# Mutations in a minibinder against an Agaricomycetes alpha/beta-hydrolase

A tryptophan in a loop marked the binding site on the target, an alpha/beta-hydrolase from Agaricomycetes. In the starting design, a minibinder of 85 residues, methionine and phenylalanine side chains from several strands gathered around its ring. All structures and binding outcomes described here were computed, and none was measured.

Target sequence: MRWLRAIAIFGSIVACASRQFPLPLPVGGIPDSAYDELVRFAKFSSAVYQLICPRPLGSTLVESFTSLITDAHGFVARDDETKEIVVAFRGSKDLEDLLTADGNVILIPYESPGVQLNSTEPVEVHAGFLISFNSIARTAIGVVQDQLESYPNYTVVVTGHSLGGAIASLASVSFRVHFPSAHIRLFTFGQPRTGNPGYADVVGKLLGHNNVYRAVHTWDGVPTILPESWGYRHHATEYWQYMEPPEPSTVRRCSGQEDPSCSDSIASTGINLAHGLYFGQIMTADATLCL

Starting design: MKIMFFAQPFEGLPVFGEPEKIGENRYSVKMNIFYPDGSLEKLEKHAKSVEVTPTDDEEILRLKIVFDDGEVLETEVYKLNIMFL

The two are predicted to dock like this:
Amino acid sequence: MRWLRAIAIFGSIVACASRQFPLPLPVGGIPDSAYDELVRFAKFSSAVYQLICPRPLGSTLVESFTSLITDAHGFVARDDETKEIVVAFRGSKDLEDLLTADGNVILIPYESPGVQLNSTEPVEVHAGFLISFNSIARTAIGVVQDQLESYPNYTVVVTGHSLGGAIASLASVSFRVHFPSAHIRLFTFGQPRTGNPGYADVVGKLLGHNNVYRAVHTWDGVPTILPESWGYRHHATEYWQYMEPPEPSTVRRCSGQEDPSCSDSIASTGINLAHGLYFGQIMTADATLCL
Amino acid sequence: MKIMFFAQPFEGLPVFGEPEKIGENRYSVKMNIFYPDGSLEKLEKHAKSVEVTPTDDEEILRLKIVFDDGEVLETEVYKLNIMFL
């Protein structure tokens, strides 16, 4: 059996007729609890595509909000069983134009209502994403503030898919500044690169690596559409589902901001089918998530 | 023809592969091998054939690559772990 030597793999030779072994990979794997949370917030990130969502995953809808100028949309929900205030943001139908049009893809200073950052490096973000977030920022801050006044021990969870993931990232930094005593977690799915290295550092500094779950599905191309050569950098922490099917063993927690052994290690192209499916959830309007 | 795949051939090591037809009976096959310690090995070999065929299980495809040096990679692939470009 010489074919193992040709691809530089050591070990026992398996007969060519055997099926693919669906074993847990020693490279990857995350705790069941982390996996269950990724599934849960993938569903919240899908629920926000439904314009009217009266009971997001059975939780209490607090308020929904839409900017008619930018089409930015989100909701705040409260889950009293888990003690969470969930803030979900929606992706856009015009994602390709937002990610490629020159006036949108320039990096500009992160300037948002009531936010002052203490950084010695430039903190810059995608202009289109920032404009979208800023169009709903005051409303989102006000609703979260009101909920935290009534429920001061609840965790704020910010989440979104695609464009909604980029908006959720920007919102999480804003909420960290506005609510310094709150526990804030960020879950994103198919998030494009959102800012420069200074922004990536701010996310890590303000939220902490263990509170950020930036999920990437296999060869989803949206996370890489905005290249590092344009000055963009992903913030930690990437959770890469590197292989089908979605299971705790097929998800890897990556190291650092741009782990070269995670999704950056493989080819990806544009918006493809991997972008529309996260942890078994189809990332589109799904009314069943709102009952 | 260009293909991307994830498979766990031999010993269950994950392999990401990108076979691409570059001529008649000529393929460039770029591969990433993911090791348990988190390290990554990248390699490229040329092949004379790349075949994807159905199996008795509608969710499983068979991938066979015959390299120029005579080595053969033959594995079953979950159909969602393969993309035709």

This tryptophan, target Trp219, lay against binder Met4, Phe6, Phe16 and Met83. Binder Phe6 also reached target Trp240, Tyr242, Met243 and Ile266, while binder Tyr78, Leu80 and Asn81 met target Glu244. Each variant was made from, and compared with, the working design, meaning the best one found up to that point.

(1) With Met83Glu, the binder was predicted to grip the target less well. Binder Met83, in the last strand, had rested against target Trp219, and the variant could not be placed reliably on the target. A flexible, nonpolar methionine suits an indole ring, whereas a carboxylate is costly to remove from water, which probably accounted for the loss. The mutation was not kept.

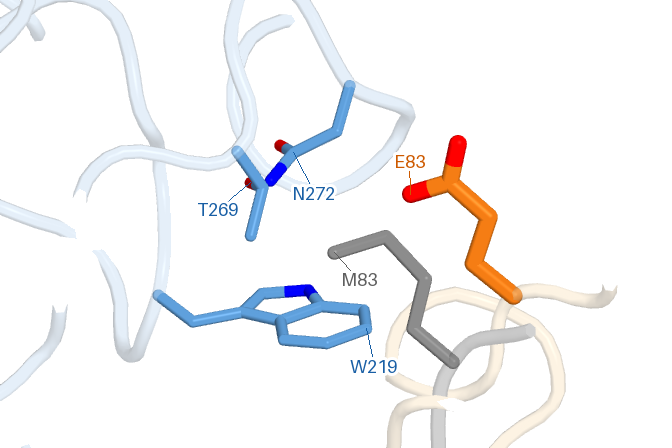
Met83Glu is shown near target Trp219, Thr269 and Asn272, with the old side chain in gray, the new one in orange and target residues in blue. In every panel, a dashed line is a polar contact in that particular model; the text goes by what most predictions agree on, which may be fewer bonds.

(2) Leu40Arg with Glu76His strongly destabilized the modelled complex. Binder Leu40, in the fourth strand, had contacted target Ser261, while Glu76, in the sixth, had no consistent partner. The variant had no well-defined binding position. A long, charged arginine may have fitted poorly in place of leucine, but the two effects could not be separated, and both mutations were dropped.

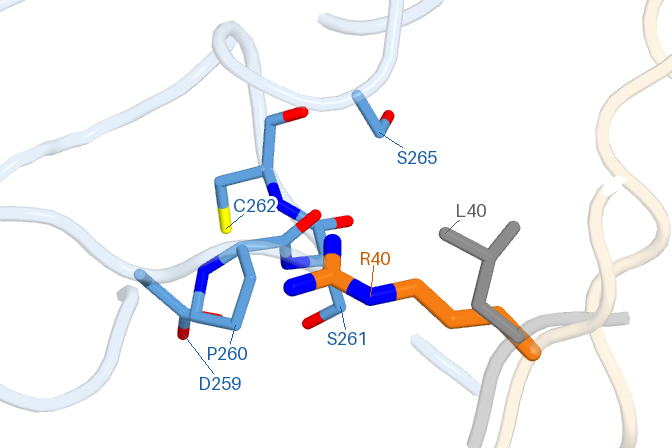
Leu40Arg is overlaid on the earlier design's pose, near target Asp259, Pro260, Ser261 and Ser265.

(3) Next came Asn81Gly, which greatly worsened predicted binding. Binder Asn81, in a loop, had lain against target Glu244 and hydrogen-bonded to its backbone. Glycine removes the side chain and loosens the main chain, and no dependable arrangement of the complex emerged. The starting design apparently relied on that contact or on the loop's shape, and it remained the working design.

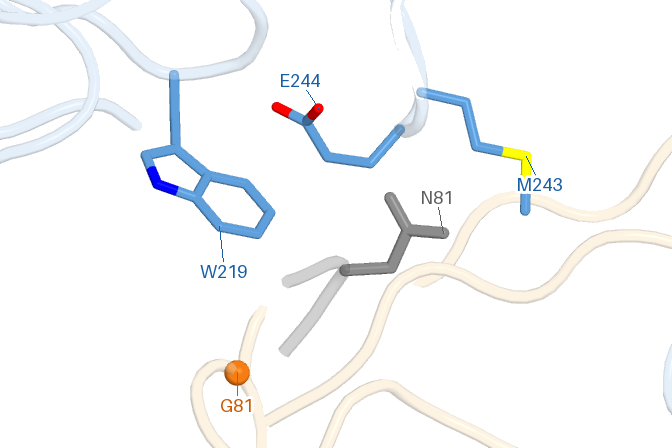
Asn81Gly is overlaid on the earlier design's pose, beside target Trp219, Met243 and Glu244.

(4) In the variant carrying Phe16Met and Glu71Phe, the computed association was much weaker than in the working design. Binder Phe16, in the second strand, had contacted target Trp219 and Ile266, whereas Glu71, in the sixth, only grazed target Trp3 and Leu4. The variant's placement was uncertain. Losing a flat ring at position 16 may have mattered, as may adding a large nonpolar group at 71. Neither mutation was retained.

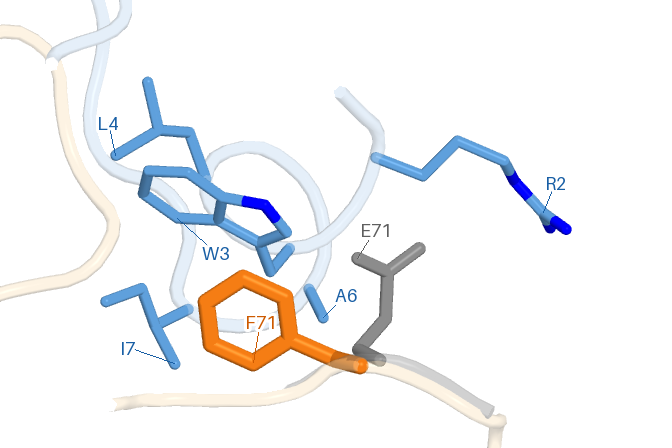
Glu71Phe is superimposed on the earlier design's pose, near target Arg2, Trp3 and Leu4.

(5) Relative to the working design, Glu76Phe gave a far poorer predicted binder. Binder Glu76 had made no persistent contact with the target, and the variant yielded no trustworthy complex, so the contacts did not explain the result. The mutation was discarded.

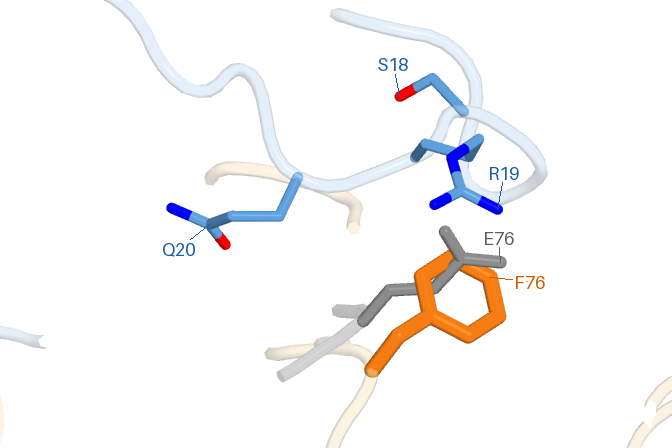
Glu76Phe is superimposed on the earlier design's pose, near target Ser18, Arg19 and Gln20.

(6) With Phe34Ile and Glu41Asp, the binder was expected to hold the target much less firmly. Binder Phe34, in the third strand, had leaned on target Trp240, while Glu41, in the fourth, lacked a regular partner. No clear binding mode was found. Isoleucine is nonpolar but lacks the reach and flat face of phenylalanine, so lost aromatic packing was a plausible cause, though not an isolated one. The working design was unchanged.

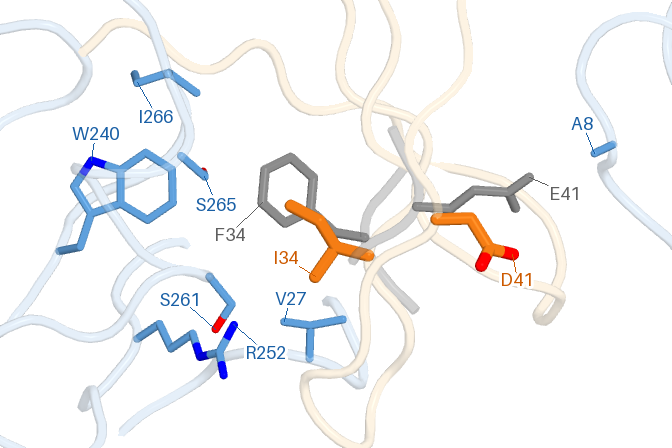
Phe34Ile and Glu41Asp are overlaid on the earlier design's pose, with target Trp240, Arg252, Ser261 and Ser265.

(7) Met4Tyr with Ile60Val markedly destabilized the predicted complex. Binder Met4, in the first strand, had fitted against target Trp219 and Ala267, while Ile60, in the fifth, had no lasting contact. The variant could not be positioned with confidence. A rigid tyrosine may have been too bulky for a space that methionine could bend into, although the valine could also have contributed. Both were set aside.

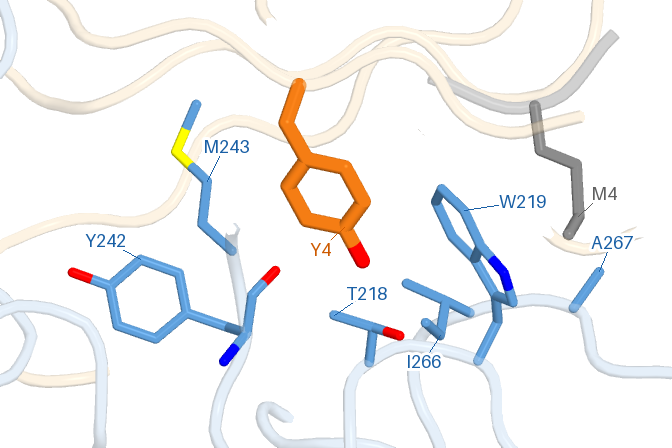
Met4Tyr is overlaid on the earlier design's pose, near target Thr218, Trp219, Ile266 and Ala267.

(8) The next variant combined Phe10Leu and Phe16His, which greatly improved predicted binding. Binder Phe10, in a loop, had contacted target Ile9, whereas the leucine only brushed target Pro24. Binder His16 kept the contact with target Ile266 but gave up Trp219. The binder shifted, bringing its Gln8 against target Pro24 and Pro26 and its Phe34 against target Tyr242. Because the mutated residues themselves touched less of the target, the benefit probably came from this reseating. Neither could be credited alone, and both entered the working design.

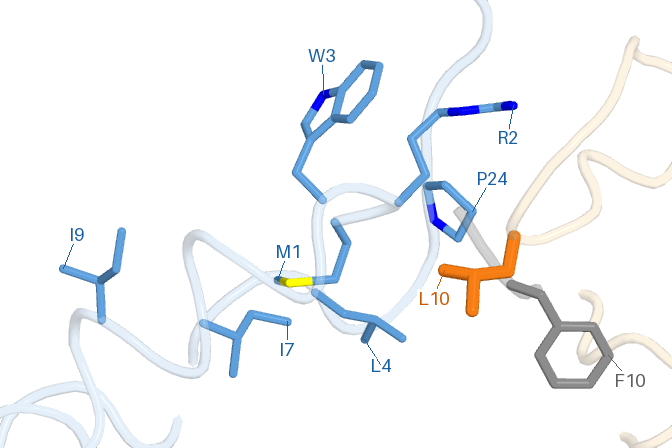
Phe10Leu is shown with target residues including Trp3, Ile7, Ile9 and Pro24.

(9) In the variant carrying Ala7Met and Ile60Phe, modelled binding was far weaker than in the working design. Binder position 7, in the first strand, only skimmed target Met243 with either side chain. Binder Ile60 had by now settled against target Leu23, a contact that phenylalanine did not maintain. The binder moved, and its Met4, Phe6 and Pro36 gained target Thr269, Thr218 and Val27, respectively. However, its Phe6 lost target Ile266, its Gln8 lost Pro26 and its Phe34 lost Tyr242. The added bulk may have disturbed the seating, and the pair was rejected.

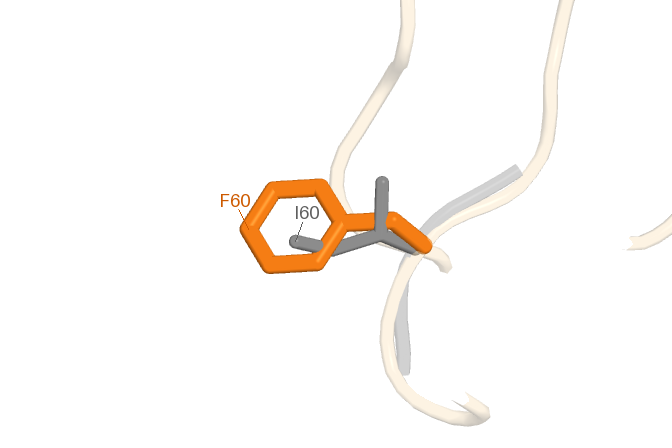
Ile60Phe is shown with the old binder laid onto the new pose and no target residue near enough to draw.

(10) Compared with the working design, Phe34Leu with Leu80Glu produced a much poorer predicted binder. Binder Phe34 had contacted target Trp240, Tyr242 and Arg252, and the binder's loop residue Leu80 had rested on target Glu244. The variant found no reliable position. Leucine removed a ring suited to aromatic and arginine neighbors, and glutamate would have put like charges close together. Either could have caused the loss, and neither was kept.

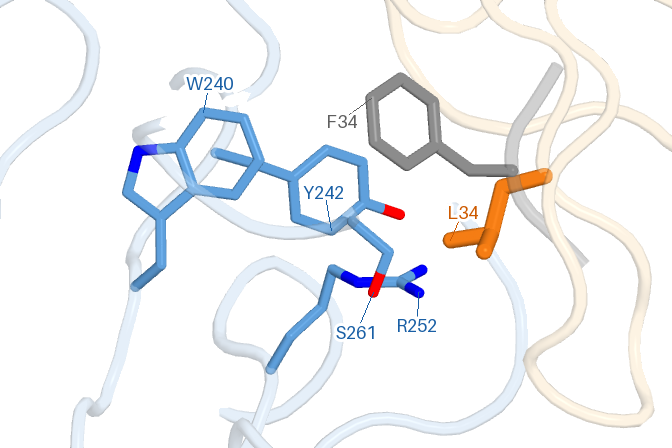
Phe34Leu is superimposed on the earlier design's pose, among target Trp240, Tyr242, Arg252 and Ser261.

(11) With Asn81Gly, now added to Phe10Leu and Phe16His, the binder was predicted to grip the target better. The hydrogen bond to the backbone of target Glu244 disappeared, and glycine made only glancing contact with that residue and Trp219. Elsewhere, binder Phe6 gained target Thr218, binder Pro14 gained target Met243, and binder Lys42 hydrogen-bonded to the backbone of target Ser265. The same mutation had been very unfavorable in variant 3, which suggested that a freer loop helped only once the binder had been reseated. It joined the working design.

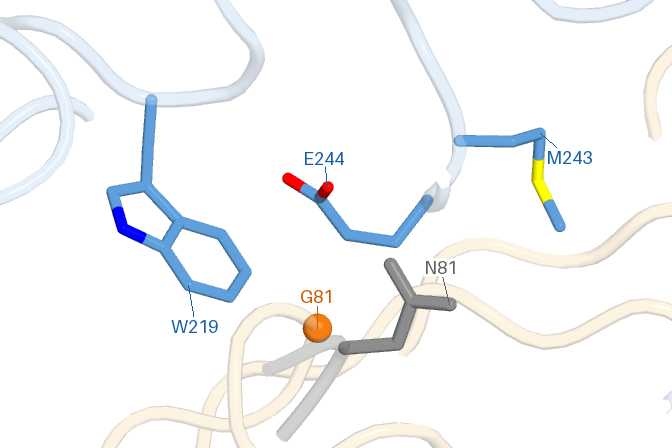
Asn81Gly is shown beside target Trp219, Met243 and Glu244.

(12) Tyr78His severely destabilized the computed complex. Binder Tyr78, in the sixth strand, had hydrogen-bonded to the backbone of target Leu23 and lain against Leu23, Glu244 and Pro245. Histidine retained only Glu244. As the binder shifted, its Gln8 lost target Pro24 and Pro26 and its Pro14 lost target Met243, although its Pro36 gained target Pro26. Histidine was probably too short to bridge the two target loops, and tyrosine was retained.

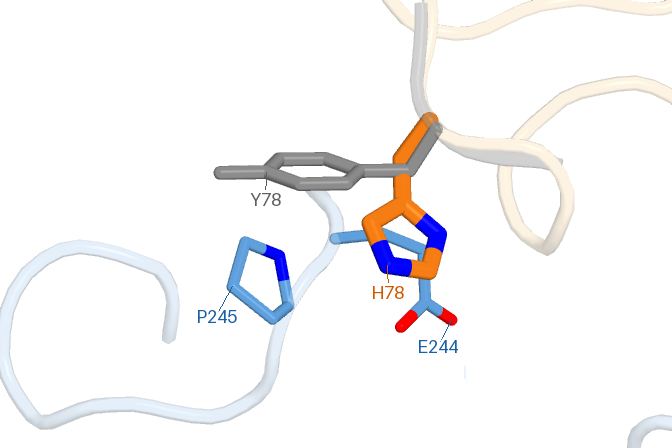
Tyr78His is shown near target Glu244 and Pro245, with the old binder laid onto the new pose.

(13) Next came Gln8Leu with Gly38Asn, which left predicted binding about the same. At binder loop position 8, leucine covered target Pro24, Leu25 and Pro26, as glutamine had. In the fourth strand, binder Asn38 kept the backbone hydrogen bond to target Ser261 and added packing and hydrogen bonds with target Arg252. Binder Glu18 and Asn32, however, lost hydrogen bonds to target Ala267 and Ser265, respectively. Gains and losses may have cancelled, and the mutations were not carried forward.

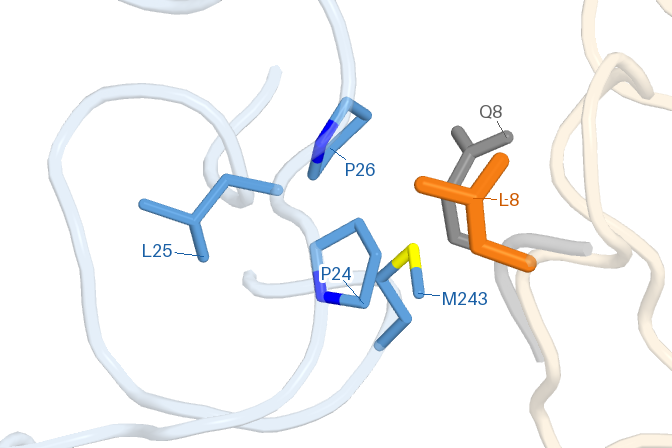
Gln8Leu is shown with target Pro24, Leu25, Pro26 and Met243.

(14) In the variant carrying Gly38Gln and Leu40Thr, the predicted association was much weaker than in the working design. The backbone hydrogen bond at binder position 38 switched from target Ser261 to Arg252, which the glutamine also lay against. Binder Thr40 replaced leucine's packing against target Ser261 with a hydrogen bond to its backbone. The binder moved, so that its Leu13 met target Phe21, its His16 met target Trp219 and its Tyr35 hydrogen-bonded to the backbone of target Arg19. Meanwhile, binder Gln8 left target Pro24, Leu25 and Pro26 altogether, a loss that may have outweighed the gains. Neither mutation was tested alone, and neither was kept.

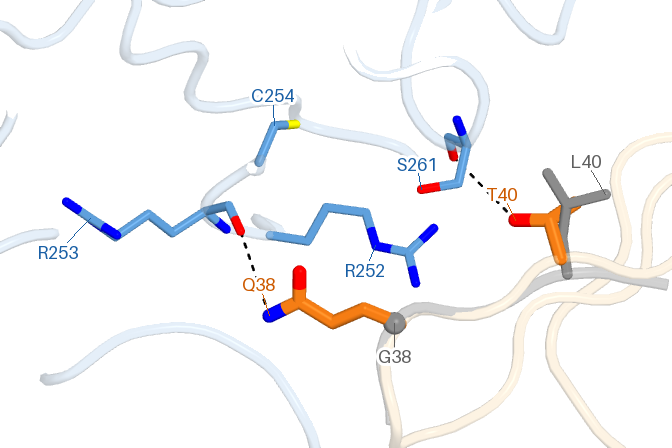
Gly38Gln and Leu40Thr are shown near target Arg252, Arg253, Cys254 and Ser261, with the old binder laid onto the new pose.

The best design overall was variant 11, which carried Phe10Leu, Phe16His and Asn81Gly. It was predicted to bind far better than the starting design, and its interface was modelled with confidence.

Final design: MKIMFFAQPLEGLPVHGEPEKIGENRYSVKMNIFYPDGSLEKLEKHAKSVEVTPTDDEEILRLKIVFDDGEVLETEVYKLGIMFL

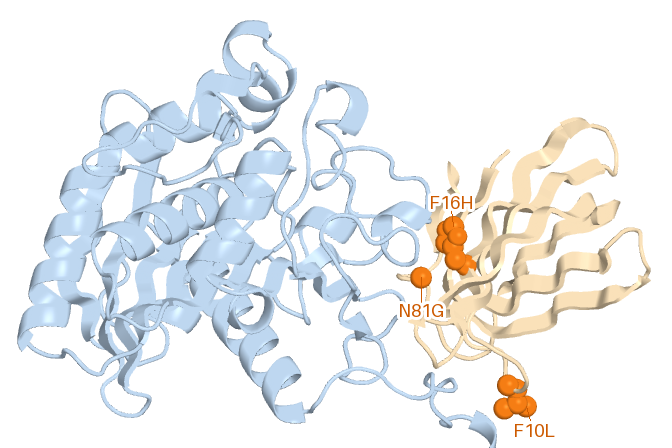
The whole final complex is shown with the target in pale blue, the binder in pale orange and the Phe10Leu, Phe16His and Asn81Gly sites as orange spheres.

For this target, the predictions favored a nonpolar, partly aromatic center. Binder Met4 and Met83 lay against target Trp219, and binder Phe34 against target Trp240, Tyr242 and Arg252. Binder Phe6, which was never varied, touched both patches. Around this center, the favored design had a tyrosine at 78 linking target Leu23 to Glu244 and Pro245, aliphatic residues at 40, 60 and 80, and hydrogen bonds to target Arg252, Ser261, Ser265 and Ala267. Either glutamine or leucine at binder position 8 could cover target Pro24 to Pro26. Leu10 and His16 were favored as a pair, and Gly81 only in their presence.

The predictions argued against a negative charge at binder position 83, a shorter ring at 78 and phenylalanine in place of Glu76, which lay against target Leu23 in the final complex. Less certainly, because the mutations came in pairs, they disfavored aliphatic residues at 34, aromatic residues at 4 or 60, polar residues at 40 and an acidic residue facing target Glu244. New contacts were most promising when the binder also kept its hold on the target's proline-rich loop.